# Shaping a minibinder against a YdhG-like protein

The target, a YdhG-like domain-containing protein from an unclassified Microcella, has this sequence: MPPAIEQFLGSVPQPEAARALRTLCALILAAEPRLGAAIKWNAPSFTLDGRDVVTTGVNRDGSIRLVLHRGAARAAPGTQRPTMDDPDALLEWRGVDRAIATFADDGAVRGNADAVRALVRQWVSTAEPTTA

The starting design is a minibinder of 71 residues: SRKVEEILRYLEENGYTPVKDPRKHAESILEALLEAAEELSPEEAAEFAADHFGFPGDPKAKRLFIRILRQ

Folding the sequences together gives this model.
Amino acid sequence: MPPAIEQFLGSVPQPEAARALRTLCALILAAEPRLGAAIKWNAPSFTLDGRDVVTTGVNRDGSIRLVLHRGAARAAPGTQRPTMDDPDALLEWRGVDRAIATFADDGAVRGNADAVRALVRQWVSTAEPTTA
Amino acid sequence: SRKVEEILRYLEENGYTPVKDPRKHAESILEALLEAAEELSPEEAAEFAADHFGFPGDPKAKRLFIRILRQ
């Protein structure tokens, strides 16, 4: 676990939320070990070669969010939502370039571990530059 | 700044304290709103911030963020 994420977890007052967030961050890094990790948007955030792709956090009610995104950039005209396999319907899409999954607690994160890894791997694949 | 104080007040009044330092959280929200508004409309920037800071589908937070960007 990257040191910056460990420090952030200490700032989460509810131990159950901290445990759930730790589990989620570990799954993200396991899905794509190439991801850089930092604190951005006051939450654990992950980059592919400096490009923003995944952010996490704790919601007001103690649930954990997983945000698949491409930063604050406007999508190019004509951009389509990428095709992703989401058989459990974990994602709520926000347009074509952002999607959110919400997990109630550590048990929900662990119970969806395979799905989380698969969604992150697919999303990161869509963020890779095309061959020149 | 006055904008940070408005966000902080909203967080405190609505129980949005998922971290120990709510002022730092409010500062991060304002930074994200301003960064997003460089590329996005106020409405889009507010939605981006709401999604990234744990207010998905919260119309009160989105209205506040839009108002802050238009000041």
């Amino acid at each position: 676990m990257p040191p910056a994420i460990e420090q952030f977890l200490g700032s989460v007052p509810q131990p159950e939320a901290a445990r759930a967030l730790r589990t989620l961050c570990a799954l993200i890094l396991a899905a794509e070990p190439r991801l850089g990790a930092a604190i951005k948007w006051n939450a654990p955030s992950f980059t592919l070669d400096g490009r923003d792709v995944v952010t996490t956090g704790v919601n007001r009610d103690g649930s954990i969010r997983l945000v698949l995104h491409r930063g604050a950039a406007r999508a190019a005209p004509g951009t389509q939502r990428p095709t992703m396999d989401d058989p459990d319907a974990l994602l709520e899409w926000r347009g074509v370039d952002r999607a959110i999954a919400t997990f109630a607690d550590d048990g929900a994160v662990r119970g969806n571990a395979d799905a989380v890894r698969a969604l992150v791997r697919q999303w990161v694949s869509t963020a890779e530059p095309t061959t020149a | 700044s006055r904008k940070v104080e408005e966000i902080l007040r909203y967080l405190e009044e609505n129980g949005y304290t998922p971290v120990k330092d709510p002022r730092k959280h409010a500062e991060s929200i304002l930074e994200a709103l301003l960064e997003a508004a460089e590329e996005l409309s106020p409405e889009e920037a507010a939605e981006f911030a709401a999604d990234h800071f744990g207010f998905p589908g919260d119309p009160k937070a989105k209205r506040l963020f839009i108002r802050i960007l238009r000041q």

The site on the target combines an aromatic patch around Trp41, His69 and Ala72 with several arginines. Helix 3 of the binder brings Phe48, His52 and Phe53 against Trp41, while its Glu44 pairs with the target's Arg74 and its Asp51 with Arg94 and Arg98. Helix 2 runs past the target's Asn42, and the loop before it reaches Ser11, Val58 and Arg60.

Structures and outcomes alike are computational: a prediction of the interface, rather than an assay, decides each verdict. Each mutant is made from the current lead, initially the starting design, and compared with it. Replacements always refer to the binder.

## Helix 3 and the neighboring face of helix 2

The F48E mutant's engagement with the target likely fades sharply. The binder's Phe48 lies against the target's Trp41, Gly71, Ala72 and Arg98. Glutamate still reaches Ala72 and forms a salt bridge with Arg98, but it gives up Trp41 and Gly71. The new charge pair appears to be a poor substitute for a broad aromatic surface.

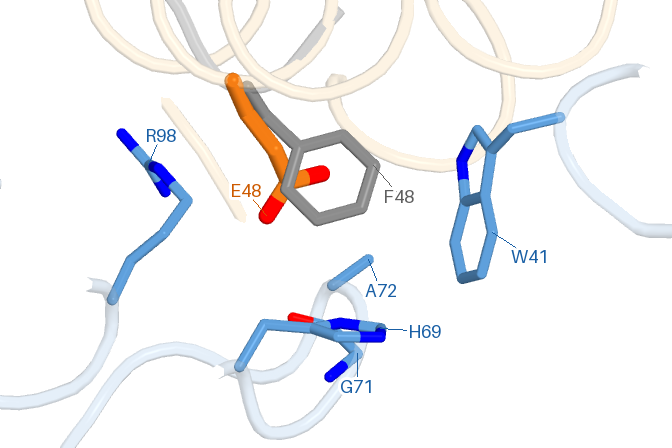
F48E beside the target's Trp41, His69, Ala72 and Arg98, with the old side chain in gray, the new one in orange and target residues in blue. Throughout, dashed lines are the polar contacts of just the one model drawn; a bond that most other predictions lack is treated as absent in the text.

F48Y+G54Y gives a predicted loss of affinity. Tyr48 keeps the phenylalanine's contacts and adds hydrogen bonds to the target's His69 and the backbone of Ala72. Tyr54, like the glycine it replaces, only grazes the target's Asn59 and Arg65. The contacts do not explain the loss, although burying a hydroxyl or removing a flexible loop glycine could each carry a cost.

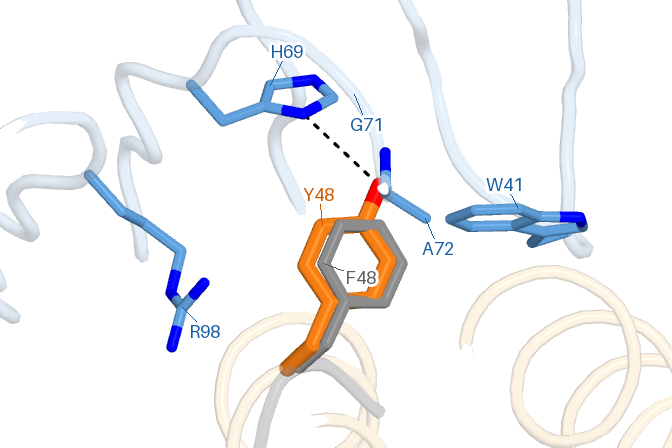
F48Y with the target's Trp41, His69, Gly71, Ala72 and Arg98.

After E44I, the interface is plausibly about as stable as before. Isoleucine forfeits the salt bridge to the target's Arg74 and finds no lasting partner. Meanwhile, the binder's Glu47 engages Arg94 and pairs with Arg98, and its Asp51 gains a backbone hydrogen bond to Arg65. Either the original bridge contributes little or these contacts compensate. The current lead keeps Glu44.

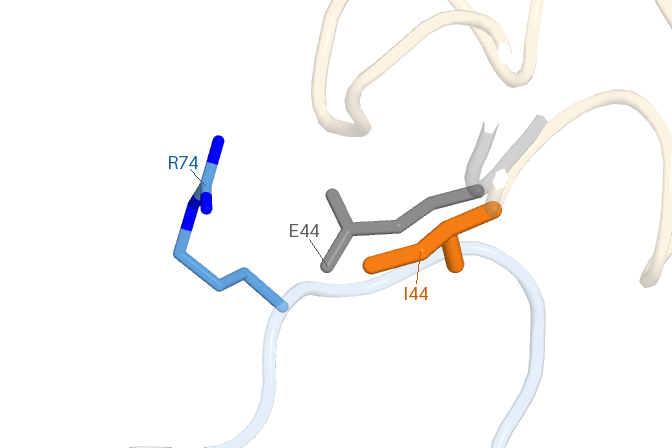
E44I and the target's Arg74.

Relative to the current lead, A36I seems to strongly disfavor complex formation. Ala36, in helix 2, makes only glancing contact with the target's Ala72, whereas isoleucine presses against it. A salt bridge also appears between the binder's Asp58 and the target's Arg60. Added contact is no guarantee of a better fit: the branched side chain may crowd this spot or suit the helix less well than alanine.

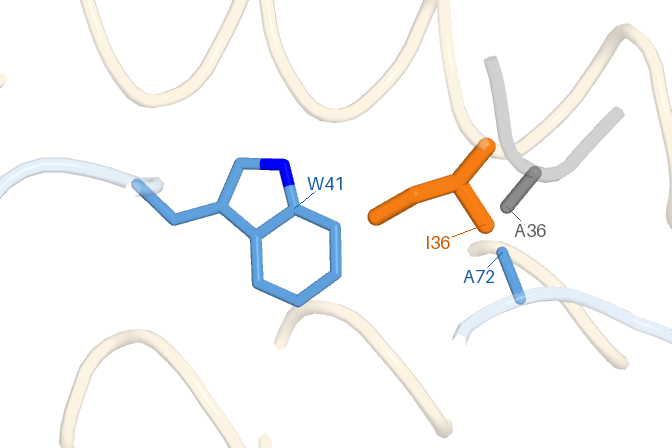
A36I near the target's Trp41 and Ala72.

With E44M+H52D, engagement with the target likely weakens greatly. The binder's Glu44 had paired with Arg74, and its His52 had nestled among Trp41, Val67 and His69, with a backbone hydrogen bond to Arg65. The mutant cannot be placed reliably on the target, so its contacts are unknown. Since position 44 tolerates isoleucine, suspicion falls on the short, charged aspartate in a largely nonpolar pocket, though it is not tested alone.

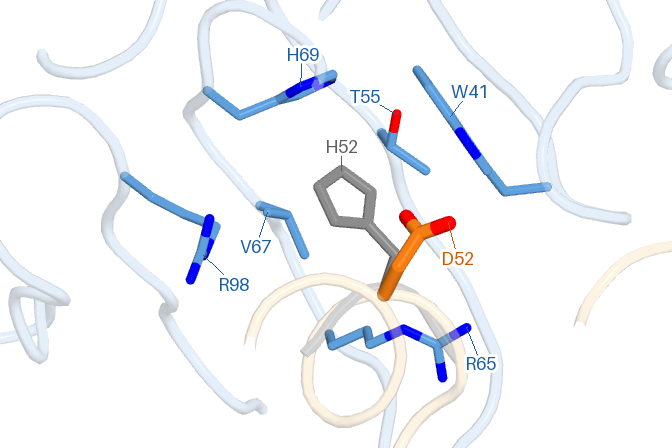
H52D, laid onto the earlier design's pose, among the target's Trp41, Thr55, Val67 and His69.

K24S leaves predicted affinity about level. The binder's Lys24 only brushes the target's Asn42, and serine makes no persistent contact. This position seems peripheral to the interface, and the current lead is unchanged.

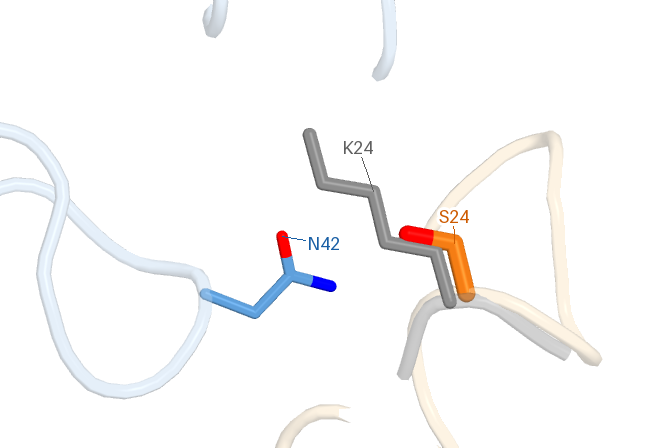
K24S and the target's Asn42.

## The surface around Trp41

The interface after H25N+F48V is plausibly much less stable. Asn25 preserves the histidine's hydrogen bond to the target's Asn42. Val48, however, reaches only Trp41, leaving Gly71, Ala72 and Arg98 behind. Elsewhere, the binder's Phe53 gains contact with Asn42 and its Pro18 loses Val58. The missing ring is the likelier cause, consistent with F48E, but the two replacements are not separated.

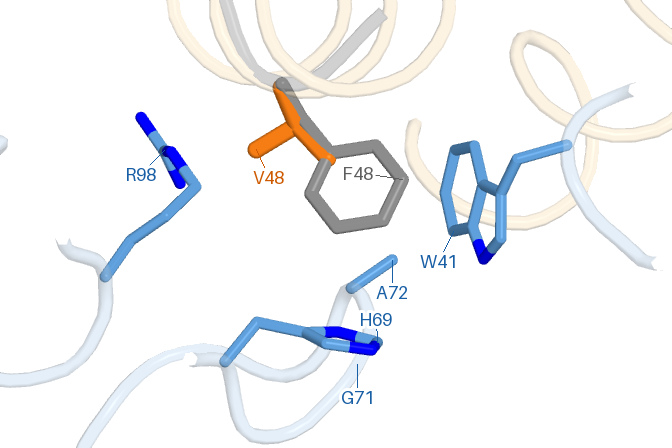
F48V with the target's Trp41, Gly71, Ala72 and Arg98.

H52M seems to favor complex formation with the target. Methionine retains the histidine's contacts with Trp41, Val67 and His69, as well as the backbone hydrogen bond to Arg65, and extends to Thr55. A flexible, nonpolar chain probably fills this pocket better than a rigid, polar ring. Because the replacement is made alone, the credit is its own. This mutant becomes the current lead.

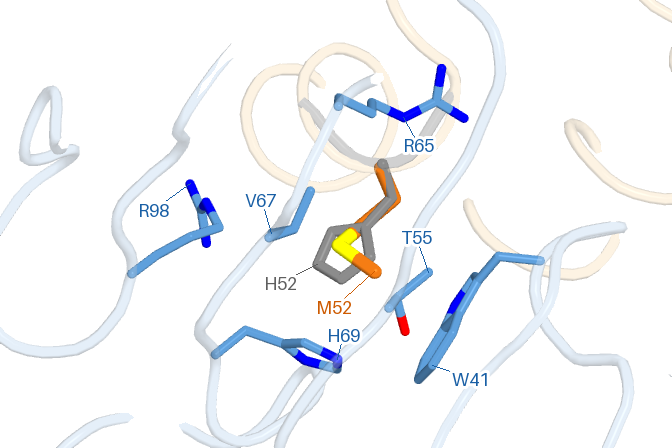
H52M among the target's Trp41, Thr55, Arg65, Val67 and His69.

The A36S+F53L mutant's hold on the target likely weakens markedly. Ser36 only skims the target's Trp41 and Ala72, and Leu53 meets Trp41 as phenylalanine did. The binder's Ala32 now contacts Trp41, and its Glu39 and Leu40 contact Ala73. Farther away, its Pro18 loses Val58 and its Lys20 loses hydrogen bonds to Gly10 and Ser11. The binder may be shifting as a whole, and either the polar serine or the lost ring could be responsible.

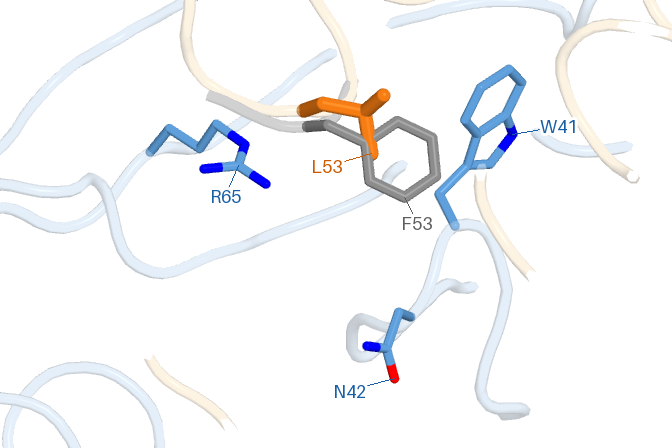
F53L near the target's Trp41, Asn42 and Arg65.

## The binder's loops and the central pocket

T17K+P56G brings a predicted gain in affinity. Both positions lie in loops at the rim. Lys17, like threonine, just grazes the target's Pro13, while Gly56 lightly meets Arg94 where proline lightly met Ile100. Such faint contacts do not account for the gain; a change in loop flexibility is one possibility. Both replacements are carried forward in the current lead.

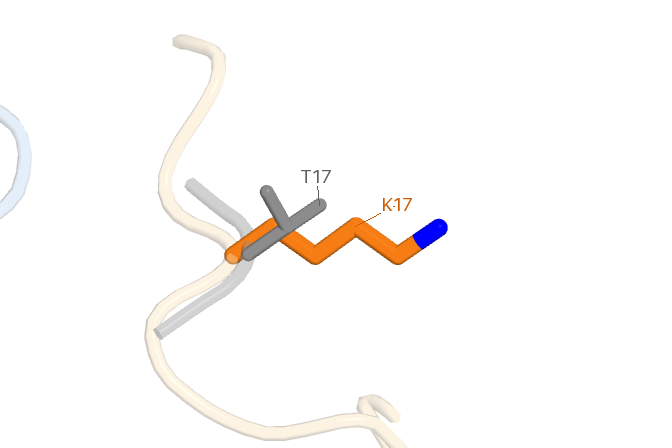
T17K, with no target residue close enough to be drawn.

After K20V+A36L, the interface is plausibly less stable. The binder's Lys20 hydrogen-bonds to the backbones of the target's Gly10 and Ser11 and rests against Ser11 and Pro13. Valine loses the bonds and keeps only a light touch. Leu36 presses on the target's Ala72, while the binder's Phe48 loses contact with that same residue. The leucine may be displacing the ring, although the loosened loop could also contribute.

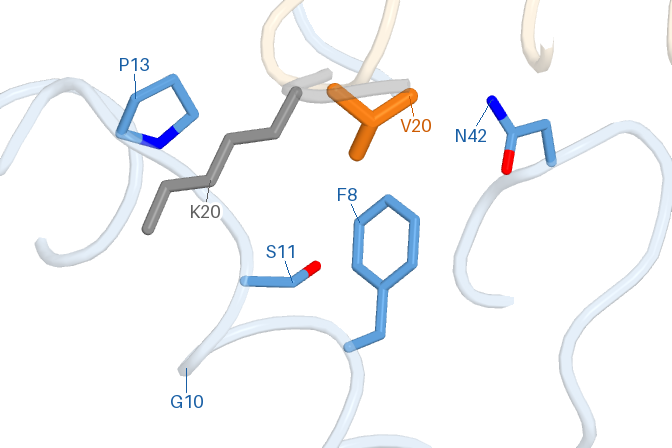
K20V with the target's Gly10, Ser11 and Pro13.

Compared with the current lead, M52E seems to disfavor complex formation. Glutamate keeps the target's Trp41 and Thr55 and the backbone bond to Arg65, and adds a hydrogen bond to Thr55, but loses His69. The binder's Ser28, Glu31 and Ala32 gain contact with Trp41, while its Leu40 loses Ala72. A hydrogen bond probably cannot repay the cost of burying a carboxylate, an interpretation that also fits the earlier aspartate.

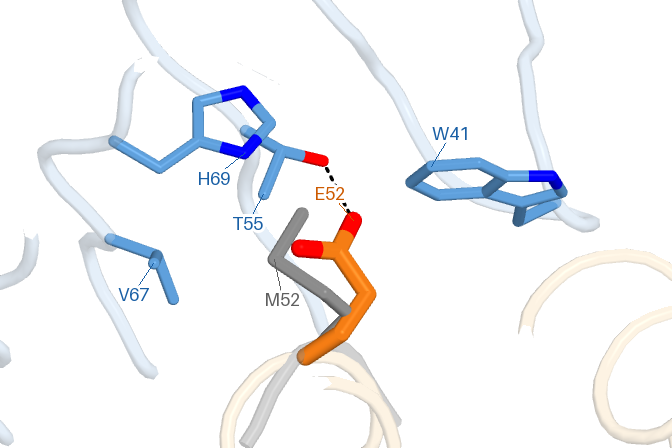
M52E among the target's Trp41, Thr55, Val67 and His69.

## The arginine-rich edges

The S41E+D51F mutant's engagement with the target likely remains steady. Position 41 stays at the fringe of the target's Arg74. Phe51 gives up the aspartate's salt bridges to Arg94 and Arg98, but still lies against both arginines and Ile100, and adds Val67 and Ala99. The binder's Phe53 also gains a backbone hydrogen bond to Arg65. Arginine can accept an aromatic face as well as an acid, so one kind of contact may be replacing another. Neither replacement is kept.

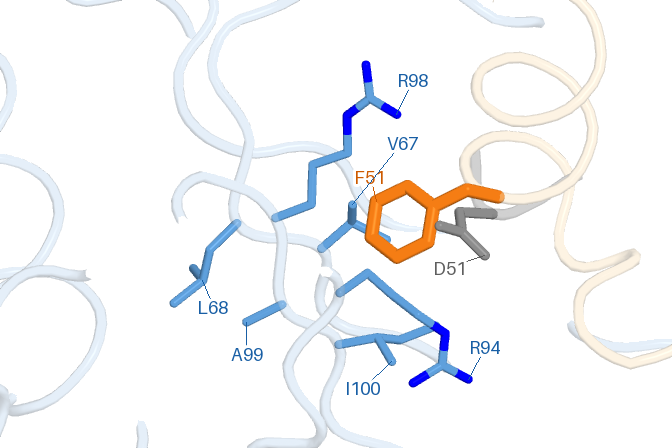
D51F with the target's Val67, Arg94, Arg98, Ala99 and Ile100.

S28H+E39I yields roughly unchanged predicted affinity. His28 settles against the target's Asn42, which serine had only brushed. Ile39 makes a backbone hydrogen bond to Arg74, where glutamate had been loosely placed near Ala72 and Arg74. However, the binder's Lys20 loses its bonds to Gly10 and Ser11 and its contact with Pro13. Gains and losses may cancel, and the current lead stands.

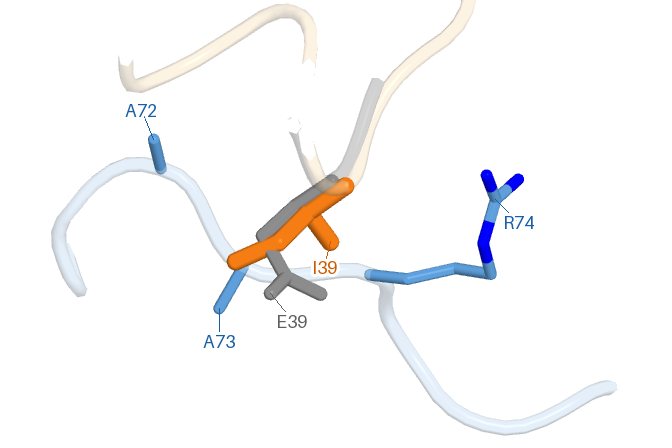
E39I beside the target's Ala72, Ala73 and Arg74.

## Helix 2 and the loop before it

The interface after K17F+A36V is plausibly far less stable. Phe17 remains as marginal to the target's Pro13 as lysine was, while Val36 comes firmly against Ala72. The result resembles A36I, which points toward the valine without excluding the phenylalanine. Every mutant that replaces Ala36 fares worse, suggesting that this position needs a residue that is both small and well suited to a helix.

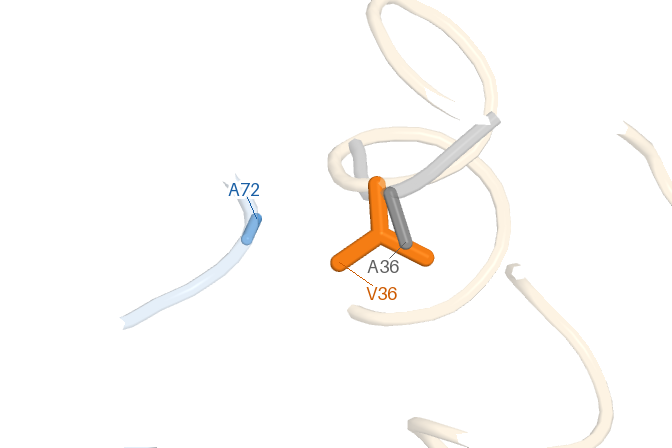
A36V and the target's Ala72.

Relative to the current lead, P18Q+F53Y seems to favor complex formation. The binder's Pro18 contacted only Val58. Glutamine keeps that contact, lies along Arg60, and hydrogen-bonds to Gln14 and the backbone of Arg60. Tyr53 meets Trp41 as phenylalanine did. The binder's Tyr16 gains a bond to the backbone of Val58, while its Val19 loses Phe8 and its Lys20 loses the bonds to Gly10 and Ser11. The new polar network is an attractive explanation, but the tyrosine may share the credit. Both replacements enter the current lead.

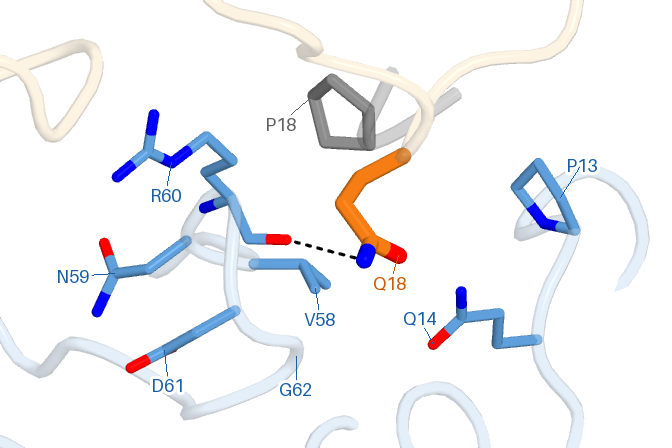
P18Q with the target's Gln14, Val58 and Arg60.

With K20P+E35D, engagement with the target likely fades. Pro20 keeps the lysine's contact with the target's Ser11 and adds Pro13, but the binder's Tyr16 loses its bond to the backbone of Val58. Neither glutamate nor aspartate at position 35 holds a target contact. Proline may constrain the loop unfavorably, or aspartate may weaken helix 2.

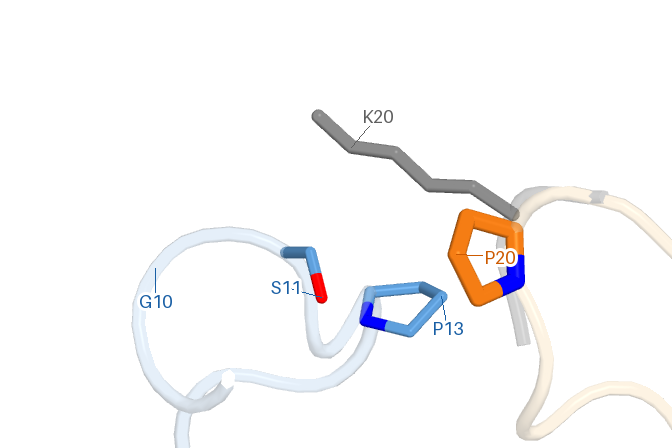
K20P beside the target's Gly10, Ser11 and Pro13.

H25M+S41D gives a predicted drop in affinity. The binder's His25 both rests against the target's Asn42 and hydrogen-bonds to it, whereas methionine hardly reaches it. Asp41, like serine, stays at the fringe of Arg74. The binder's Met52 picks up Val67, and its Lys20 loses Ser11. The missing polar link to Asn42 is the most direct explanation, though it is not isolated.

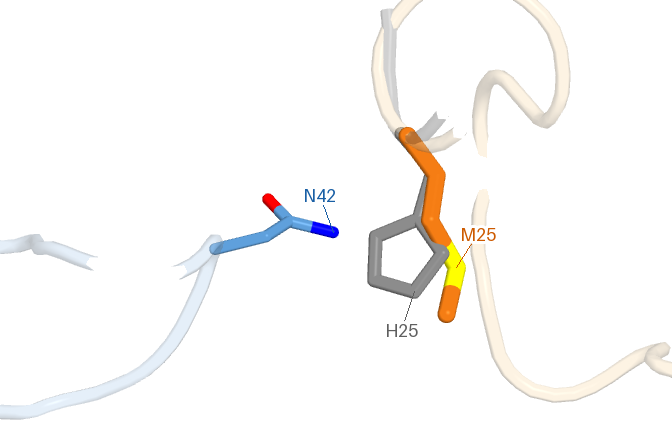
H25M and the target's Asn42.

## What the target asks of a binder

The best design overall carries T17K+P18Q+H52M+F53Y+P56G. It is predicted to bind far better than the starting design, and its interface is modelled with confidence.

Its sequence is: SRKVEEILRYLEENGYKQVKDPRKHAESILEALLEAAEELSPEEAAEFAADMYGFGGDPKAKRLFIRILRQ

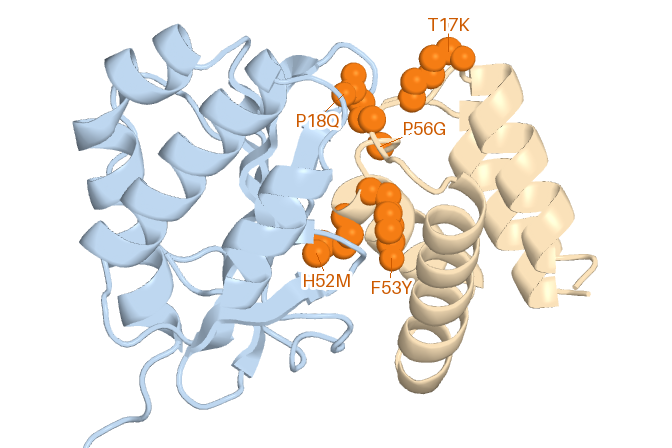
The whole final complex, with the target in pale blue, the binder in pale orange and the side chains that differ from the start as orange spheres.

The predictions favor a largely nonpolar center built around the target's Trp41. On the binder, this means phenylalanine at position 48 and methionine at 52, with an aromatic ring retained at 53. Acidic residues at 48 and 52 are best avoided, even when they offer a salt bridge or hydrogen bond. Position 36, facing the target's Ala72, is best left as alanine.

Around this center, the predictions favor polar partners: glutamine at binder position 18 for the target's Gln14 and Arg60, and a hydrogen-bonding side chain at 25 for Asn42. Lysine at 20 is a safer choice than valine or proline, and Lys17 and Gly56 are favored as a pair. All of these preferences rest on combined replacements and are correspondingly less certain.

The edges appear more forgiving. Binder positions 24, 28, 39, 44 and 51 each accept a replacement with little predicted change, even where salt bridges are lost. For this target, the predictions reward a close fit beside Trp41 more than charge pairing with the surrounding arginines.